# Side-chain changes in a minibinder against a GIY-YIG domain protein

The target is a GIY-YIG domain-containing protein, possibly just one domain of it.

Target sequence: MTAYAYILRCADGTLYAGWTNDLRKRLAAHNAGRGAKYTKGRLPVELFYCEGFATKEEAMSREAAIKKMSRGKKLALRNVKIYG

The binder is a helical miniprotein of 93 residues.

Starting sequence: SLEPLKEARYLLSRMKSFIQKAKAIGLPDFTDDEIREVEDAAAALETKLKAAEAAGGGELEAALAPLEETVNEAGDVFNDLTNAFDELYEKSQ

In silico complex, binder last:
Amino acid sequence: MTAYAYILRCADGTLYAGWTNDLRKRLAAHNAGRGAKYTKGRLPVELFYCEGFATKEEAMSREAAIKKMSRGKKLALRNVKIYG
Amino acid sequence: SLEPLKEARYLLSRMKSFIQKAKAIGLPDFTDDEIREVEDAAAALETKLKAAEAAGGGELEAALAPLEETVNEAGDVFNDLTNAFDELYEKSQ
Repeated sequence: MTAYAYILRCADGTLYAGWTNDLRKRLAAHNAGRGAKYTKGRLPVELFYCEGFATKEEAMSREAAIKKMSRGKKLALRNVKIYG
Repeated sequence: SLEPLKEARYLLSRMKSFIQKAKAIGLPDFTDDEIREVEDAAAALETKLKAAEAAGGGELEAALAPLEETVNEAGDVFNDLTNAFDELYEKSQ
């Protein structure tokens, strides 16, 4: 897998959806305050959900689909292990 | 590989769609400066994409690495600002 779509749970309980080619590096960047404007005010963040894909295009497409989900549907994803 | 070309085309299409949506909706707390951040990142990505598409032959491979880097950079800007926009939009409903 070369890319991931993921969900972070922020300290205030909100969910952040993104994609990356290096999940560990991206999570560390978020928690160091170098990730995103959105997450800087909501630290610490934890990885709530991730899915791996062969291409960034697939990961970006999945991330777009995740962003359209209700909060309840996003929370339900954690109960399903998905490989791309 | 040609994966950076496909990635760039897809991301650019999404960025352009978002810019149109953000302007049409007009959330007070999602400012013109934030829309411009997405516009600037999209323009930078489009510039690299066009250069790679024009490169052809043996020069194409040398153009793909800068394109891939720009896809990552533009993607970070886009992810950040779309998450921020979606949060504000939900609050406005």

The target's site comprises a strand including Tyr16 to Trp19, nearby loops, and helices bearing Arg26, Lys37, Tyr38 and several residues from Lys56 to Lys67. All structures and binding effects here are computed, not measured, and may be mistaken. Each variant makes one change to the incumbent, the best design so far.

## N79W

Binder Asn79, in helix 3, grazes target Tyr16, Gly18, Trp19, Glu63 and Lys67. How does tryptophan fare here?

Prediction: The variant ranks far worse and yields no reliable model of the complex. The bulky indole probably does not fit.

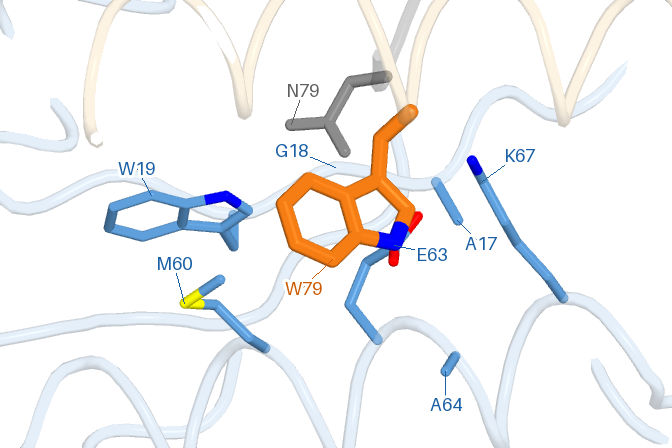
N79W, with the old side chain gray, the new one orange, and target residues including Gly18, Trp19 and Glu63 blue. The close-ups each come from a single predicted structure, whose polar contacts are dashed; the text goes by what most predictions agree on, which may be fewer bonds.

## N83E

Binder Asn83 rests against target Tyr16 and Tyr38 and hydrogen-bonds to the Ala17 backbone. What does glutamate do?

Prediction: The effect is negative, and the binder's placement becomes uncertain. Glutamate is longer and lacks the amide's hydrogen-bond donor, so it may match the strand poorly.

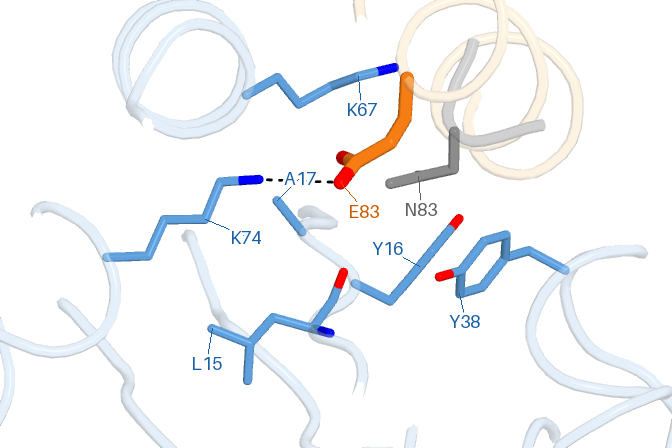
N83E with target Tyr16, Ala17 and Tyr38.

## E68D

Binder Glu68, in helix 3, forms a salt bridge with target Lys56. Does shortening it to aspartate matter?

Prediction: E68D ranks better and is carried forward. The bridge persists, while binder Glu7 gains contacts with target Lys56 and Glu57, and binder Glu37 pairs with target Lys37. The shorter acid may seat the binder more favorably.

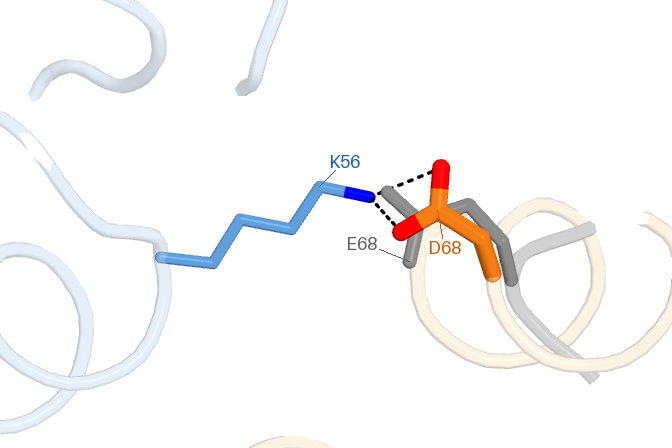
E68D with target Lys56.

## D76Y

Binder Asp76 lies against target Arg26 in a salt bridge. What if it becomes tyrosine?

Prediction: This variant ranks worse. Tyrosine touches target Arg26 and hydrogen-bonds to Thr20, and binder Asn79 gains hydrogen bonds, but these apparently cannot offset losing the charge pair and some packing elsewhere.

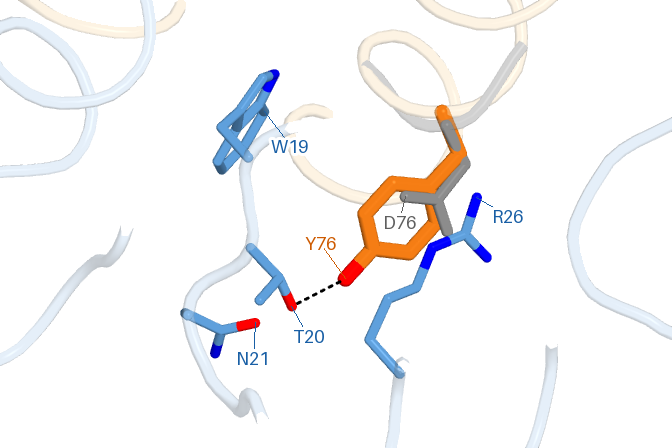
D76Y with target Thr20 and Arg26.

## L11N

Binder Leu11, in helix 1, contacts target Met60. How does the polar asparagine compare?

Prediction: The effect is strongly negative, with no dependable bound arrangement. An amide probably suits this hydrophobic spot poorly and may disturb the binder's own packing.

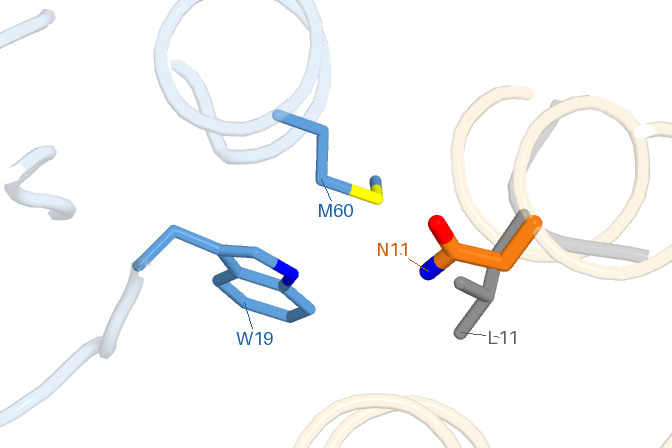
L11N overlaid on the incumbent's pose, with target Trp19 and Met60.

## N79I

In the incumbent, binder Asn79 sits against target Gly18. How does isoleucine fare here?

Prediction: It ranks far better, giving a new incumbent. Isoleucine covers target Tyr16, Gly18 and Trp19. Glycine's lack of a side chain probably leaves a hollow that fits a compact hydrophobic group, though not tryptophan.

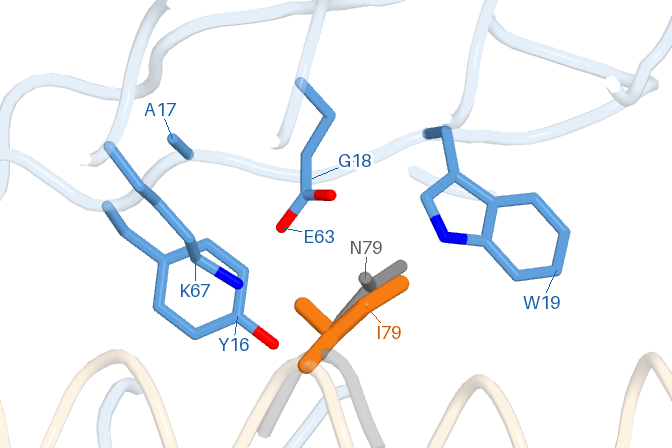
N79I with target Tyr16, Gly18 and Trp19.

## D80N

Binder Asp80 touches target Ala36 and Lys37 and hydrogen-bonds to the backbone of Lys37 and Tyr38. What does its neutral counterpart, asparagine, do?

Prediction: D80N ranks far worse. Only the contact with target Ala36 survives. A carboxylate can accept hydrogen bonds from backbone NH groups on both oxygens, an arrangement the amide probably cannot reproduce.

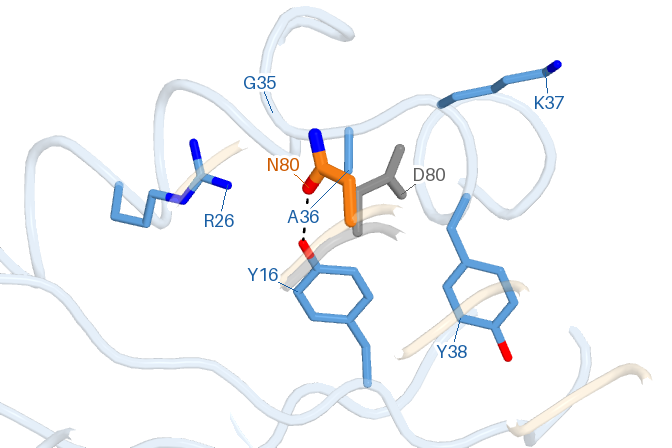
D80N with target Ala36, Lys37 and Tyr38.

## K6R

Binder Lys6 leans on target Glu57 and pairs with its charge. How does arginine compare?

Prediction: The ranking is about the same, and the incumbent stays. Arginine keeps the salt bridge, suggesting that either positive side chain serves.

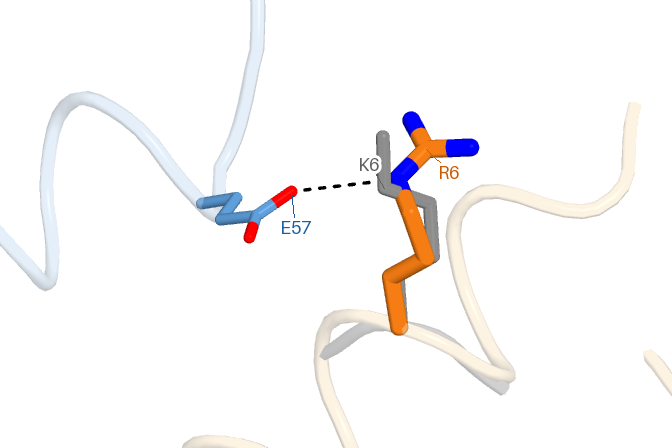
K6R with target Glu57.

## R14P

Binder Arg14 forms a salt bridge with target Glu63, hydrogen-bonds to the Met60 backbone and touches Ala64, close to the like-charged Lys67. What follows from proline?

Prediction: The effect is large and negative, and the complex cannot be modelled reliably. Proline offers neither charge nor hydrogen-bond donor, and likely distorts helix 1.

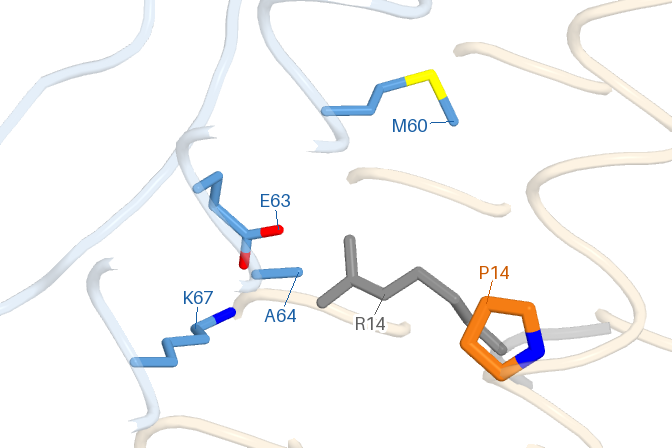
R14P overlaid on the incumbent's pose, with target Met60, Glu63, Ala64 and Lys67.

## E7T

Binder Glu7 lies along target Lys56 in a salt bridge. What happens with threonine?

Prediction: The effect is roughly neutral, so the change is not kept. Threonine touches target Lys56 and Met60. New contacts elsewhere, including a salt bridge from binder Glu87 to target Arg42, may balance the lost pair.

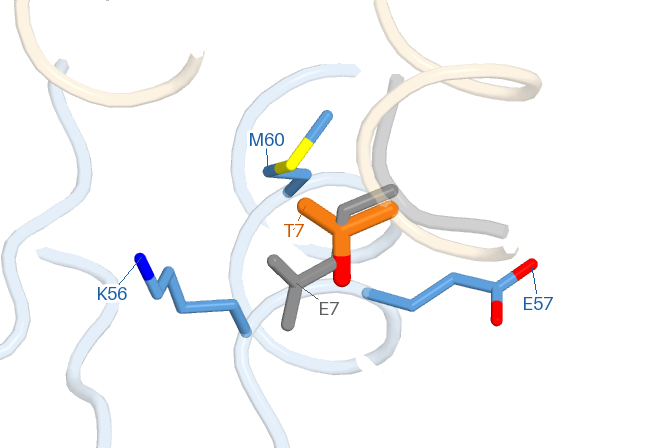
E7T with target Lys56, Glu57 and Met60.

## D86E

Binder Asp86 only just reaches target Lys67. Does lengthening it to glutamate matter?

Prediction: The two rank about level, and aspartate stays. Glutamate rests against the lysine without forming a salt bridge, which may be why little changes.

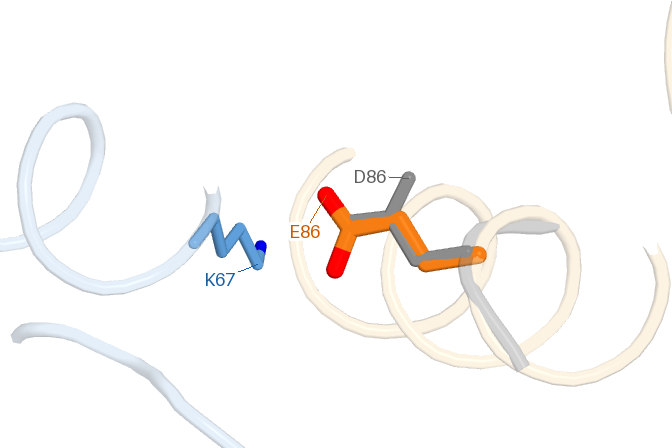
D86E with target Lys67.

## G75Y

Binder Gly75, in helix 3, makes slight contact with target Trp19. What does a tyrosine side chain do?

Prediction: The variant ranks far worse. Tyrosine touches and hydrogen-bonds to target Trp19 and Glu63, but binder Tyr10, Leu11 and Arg14 each lose a contact with target Met60 or Ser61. The ring may wedge helix 1 away.

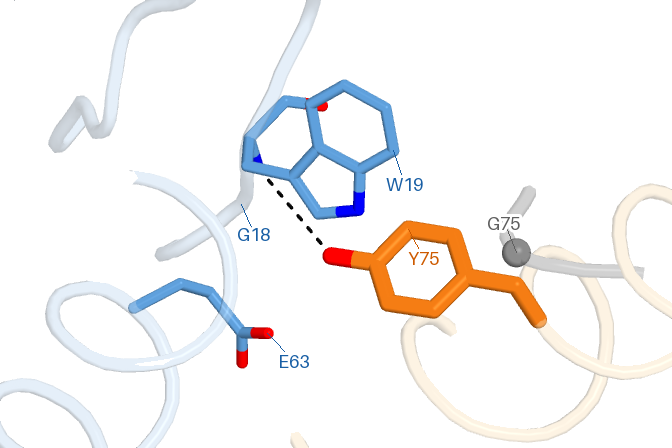
G75Y with target Gly18, Trp19 and Glu63.

## R14K

Binder Arg14 still engages target Met60, Glu63 and Ala64. How does lysine, with the same charge, compare?

Prediction: Lysine ranks worse and holds no lasting contact with the target. Charge alone seems insufficient without arginine's reach and its several hydrogen-bond donors.

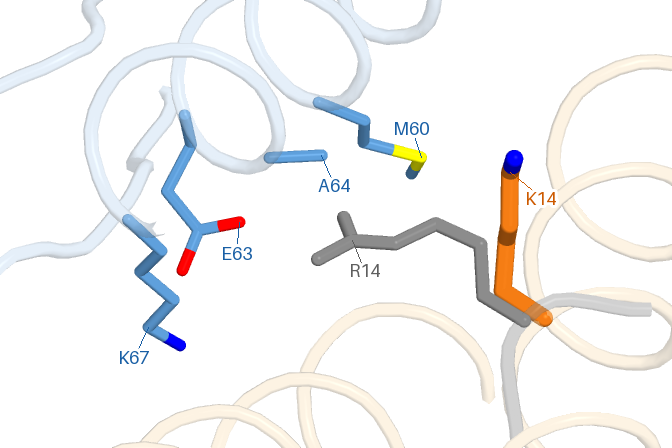
R14K with target Met60, Glu63 and Ala64.

## E7D

Binder Glu7 remains paired with target Lys56. What happens with aspartate?

Prediction: The effect is positive, and this variant becomes the incumbent. Aspartate sits against target Lys56 and Met60 without the salt bridge, while binder Leu11 loses touch with that methionine. Threonine meets the same residues without benefit, so these contacts do not explain the gain.

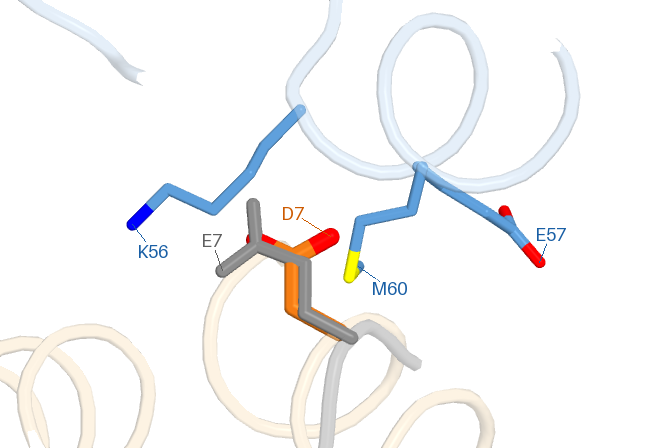
E7D with target Lys56, Glu57 and Met60.

## N72Q

Binder Asn72 hydrogen-bonds to target Lys56. What does glutamine's extra methylene do?

Prediction: N72Q ranks worse. The side chain gives up the bond and lies against target Trp19, suggesting that the longer amide overshoots its partner.

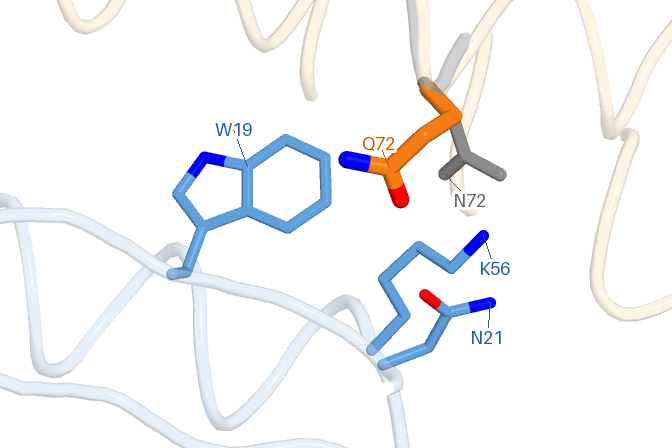
N72Q with target Trp19, Asn21 and Lys56.

## N83Q

Binder Asn83 now touches target Tyr16 and hydrogen-bonds to the Ala17 backbone. How does glutamine fare?

Prediction: The effect is negative. Glutamine bonds to the backbone of target Leu15 and Ala17 and touches Tyr16 and Tyr38, so the contacts offer no clear reason. Accommodating the longer chain may cause strain.

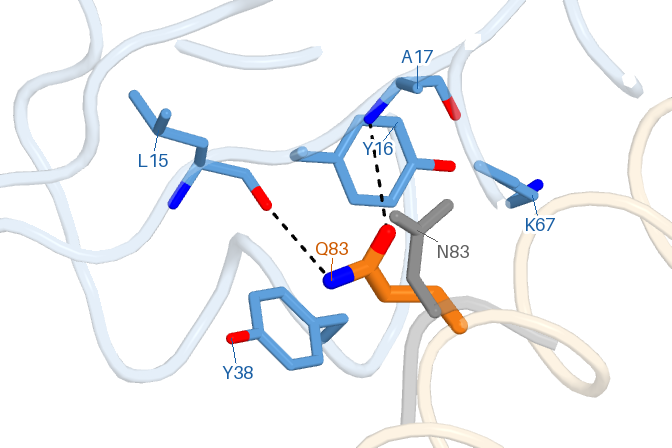
N83Q with target Leu15, Tyr16, Ala17 and Tyr38.

## T82Q

Binder Thr82 hydrogen-bonds to target Lys67. What if glutamine takes its place?

Prediction: This change ranks worse. Glutamine touches the lysine but makes no hydrogen bond to it, so threonine's short hydroxyl-bearing side chain is probably better positioned.

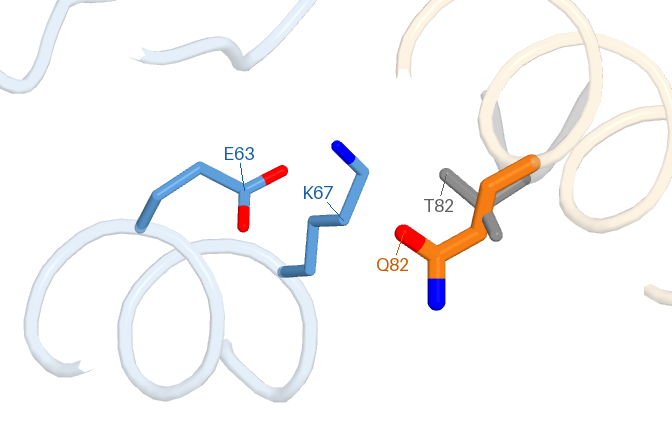
T82Q with target Glu63 and Lys67.

## A84I

Binder Ala84 brushes target Tyr38. What does the larger isoleucine do?

Prediction: A84I ranks better and joins the incumbent. Isoleucine meets target Lys37 and Tyr38, and binder Asn83 regains contact with that tyrosine. Burying the ring and the lysine's hydrocarbon stem likely helps.

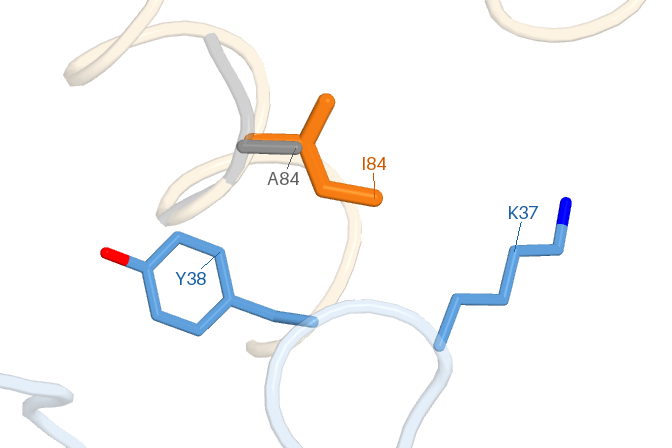
A84I with target Lys37 and Tyr38.

## N83M

Binder Asn83 touches target Tyr16 and Tyr38 while bonding to the Ala17 backbone. How does the nonpolar methionine compare?

Prediction: Methionine ranks worse. It contacts both tyrosines and target Lys67, but this packing apparently cannot replace the backbone hydrogen bond.

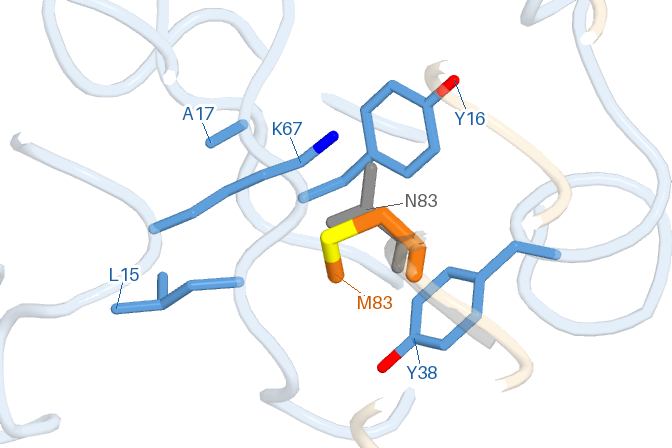
N83M with target Tyr16, Ala17, Tyr38 and Lys67.

## E7D, E68D, N79I and A84I together

The overall best design carries these four changes. It ranks far better than the start, and its interface is predicted with confidence.

Final sequence: SLEPLKDARYLLSRMKSFIQKAKAIGLPDFTDDEIREVEDAAAALETKLKAAEAAGGGELEAALAPLDETVNEAGDVFIDLTNIFDELYEKSQ

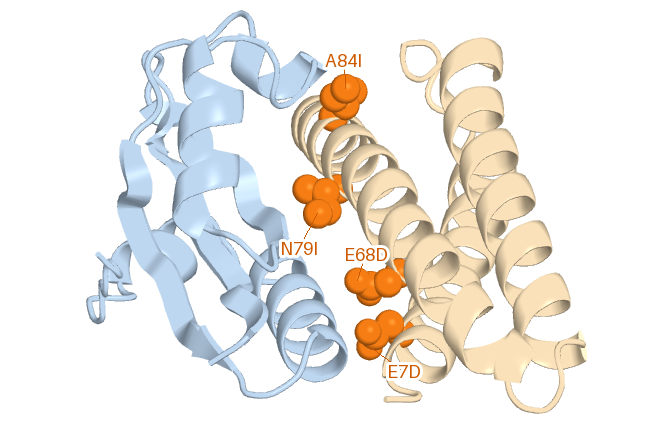
The final complex, with the target pale blue, the binder pale orange and side chains that differ from the start as orange spheres.

## What this target wants from a binder

The predictions favor an interface carried mainly by binder helix 3. Isoleucine at 79 covers the target's strand around Gly18, and another at 84 meets target Lys37 and Tyr38. Short polar side chains surround them: binder Asp80 and Asn83 bond to the target's backbone, while Asn72 and Thr82 bond to its lysines. Aspartates at binder positions 68 and 76 complement target Lys56 and Arg26.

On binder helix 1, the predictions favor aspartate at 7, leucine at 11 and arginine at 14, the last pairing with target Glu63. Binder positions 6 and 86 tolerate the like-charged swaps tried.

For predicted binding, the things to avoid in the binder are large aromatic rings at 75, 76 and 79, loss of the carboxylate at 80, longer side chains at 72, 82 and 83, a polar amide at 11, and proline or lysine at 14. Added contacts alone are a poor guide, since several variants gain them and still rank worse.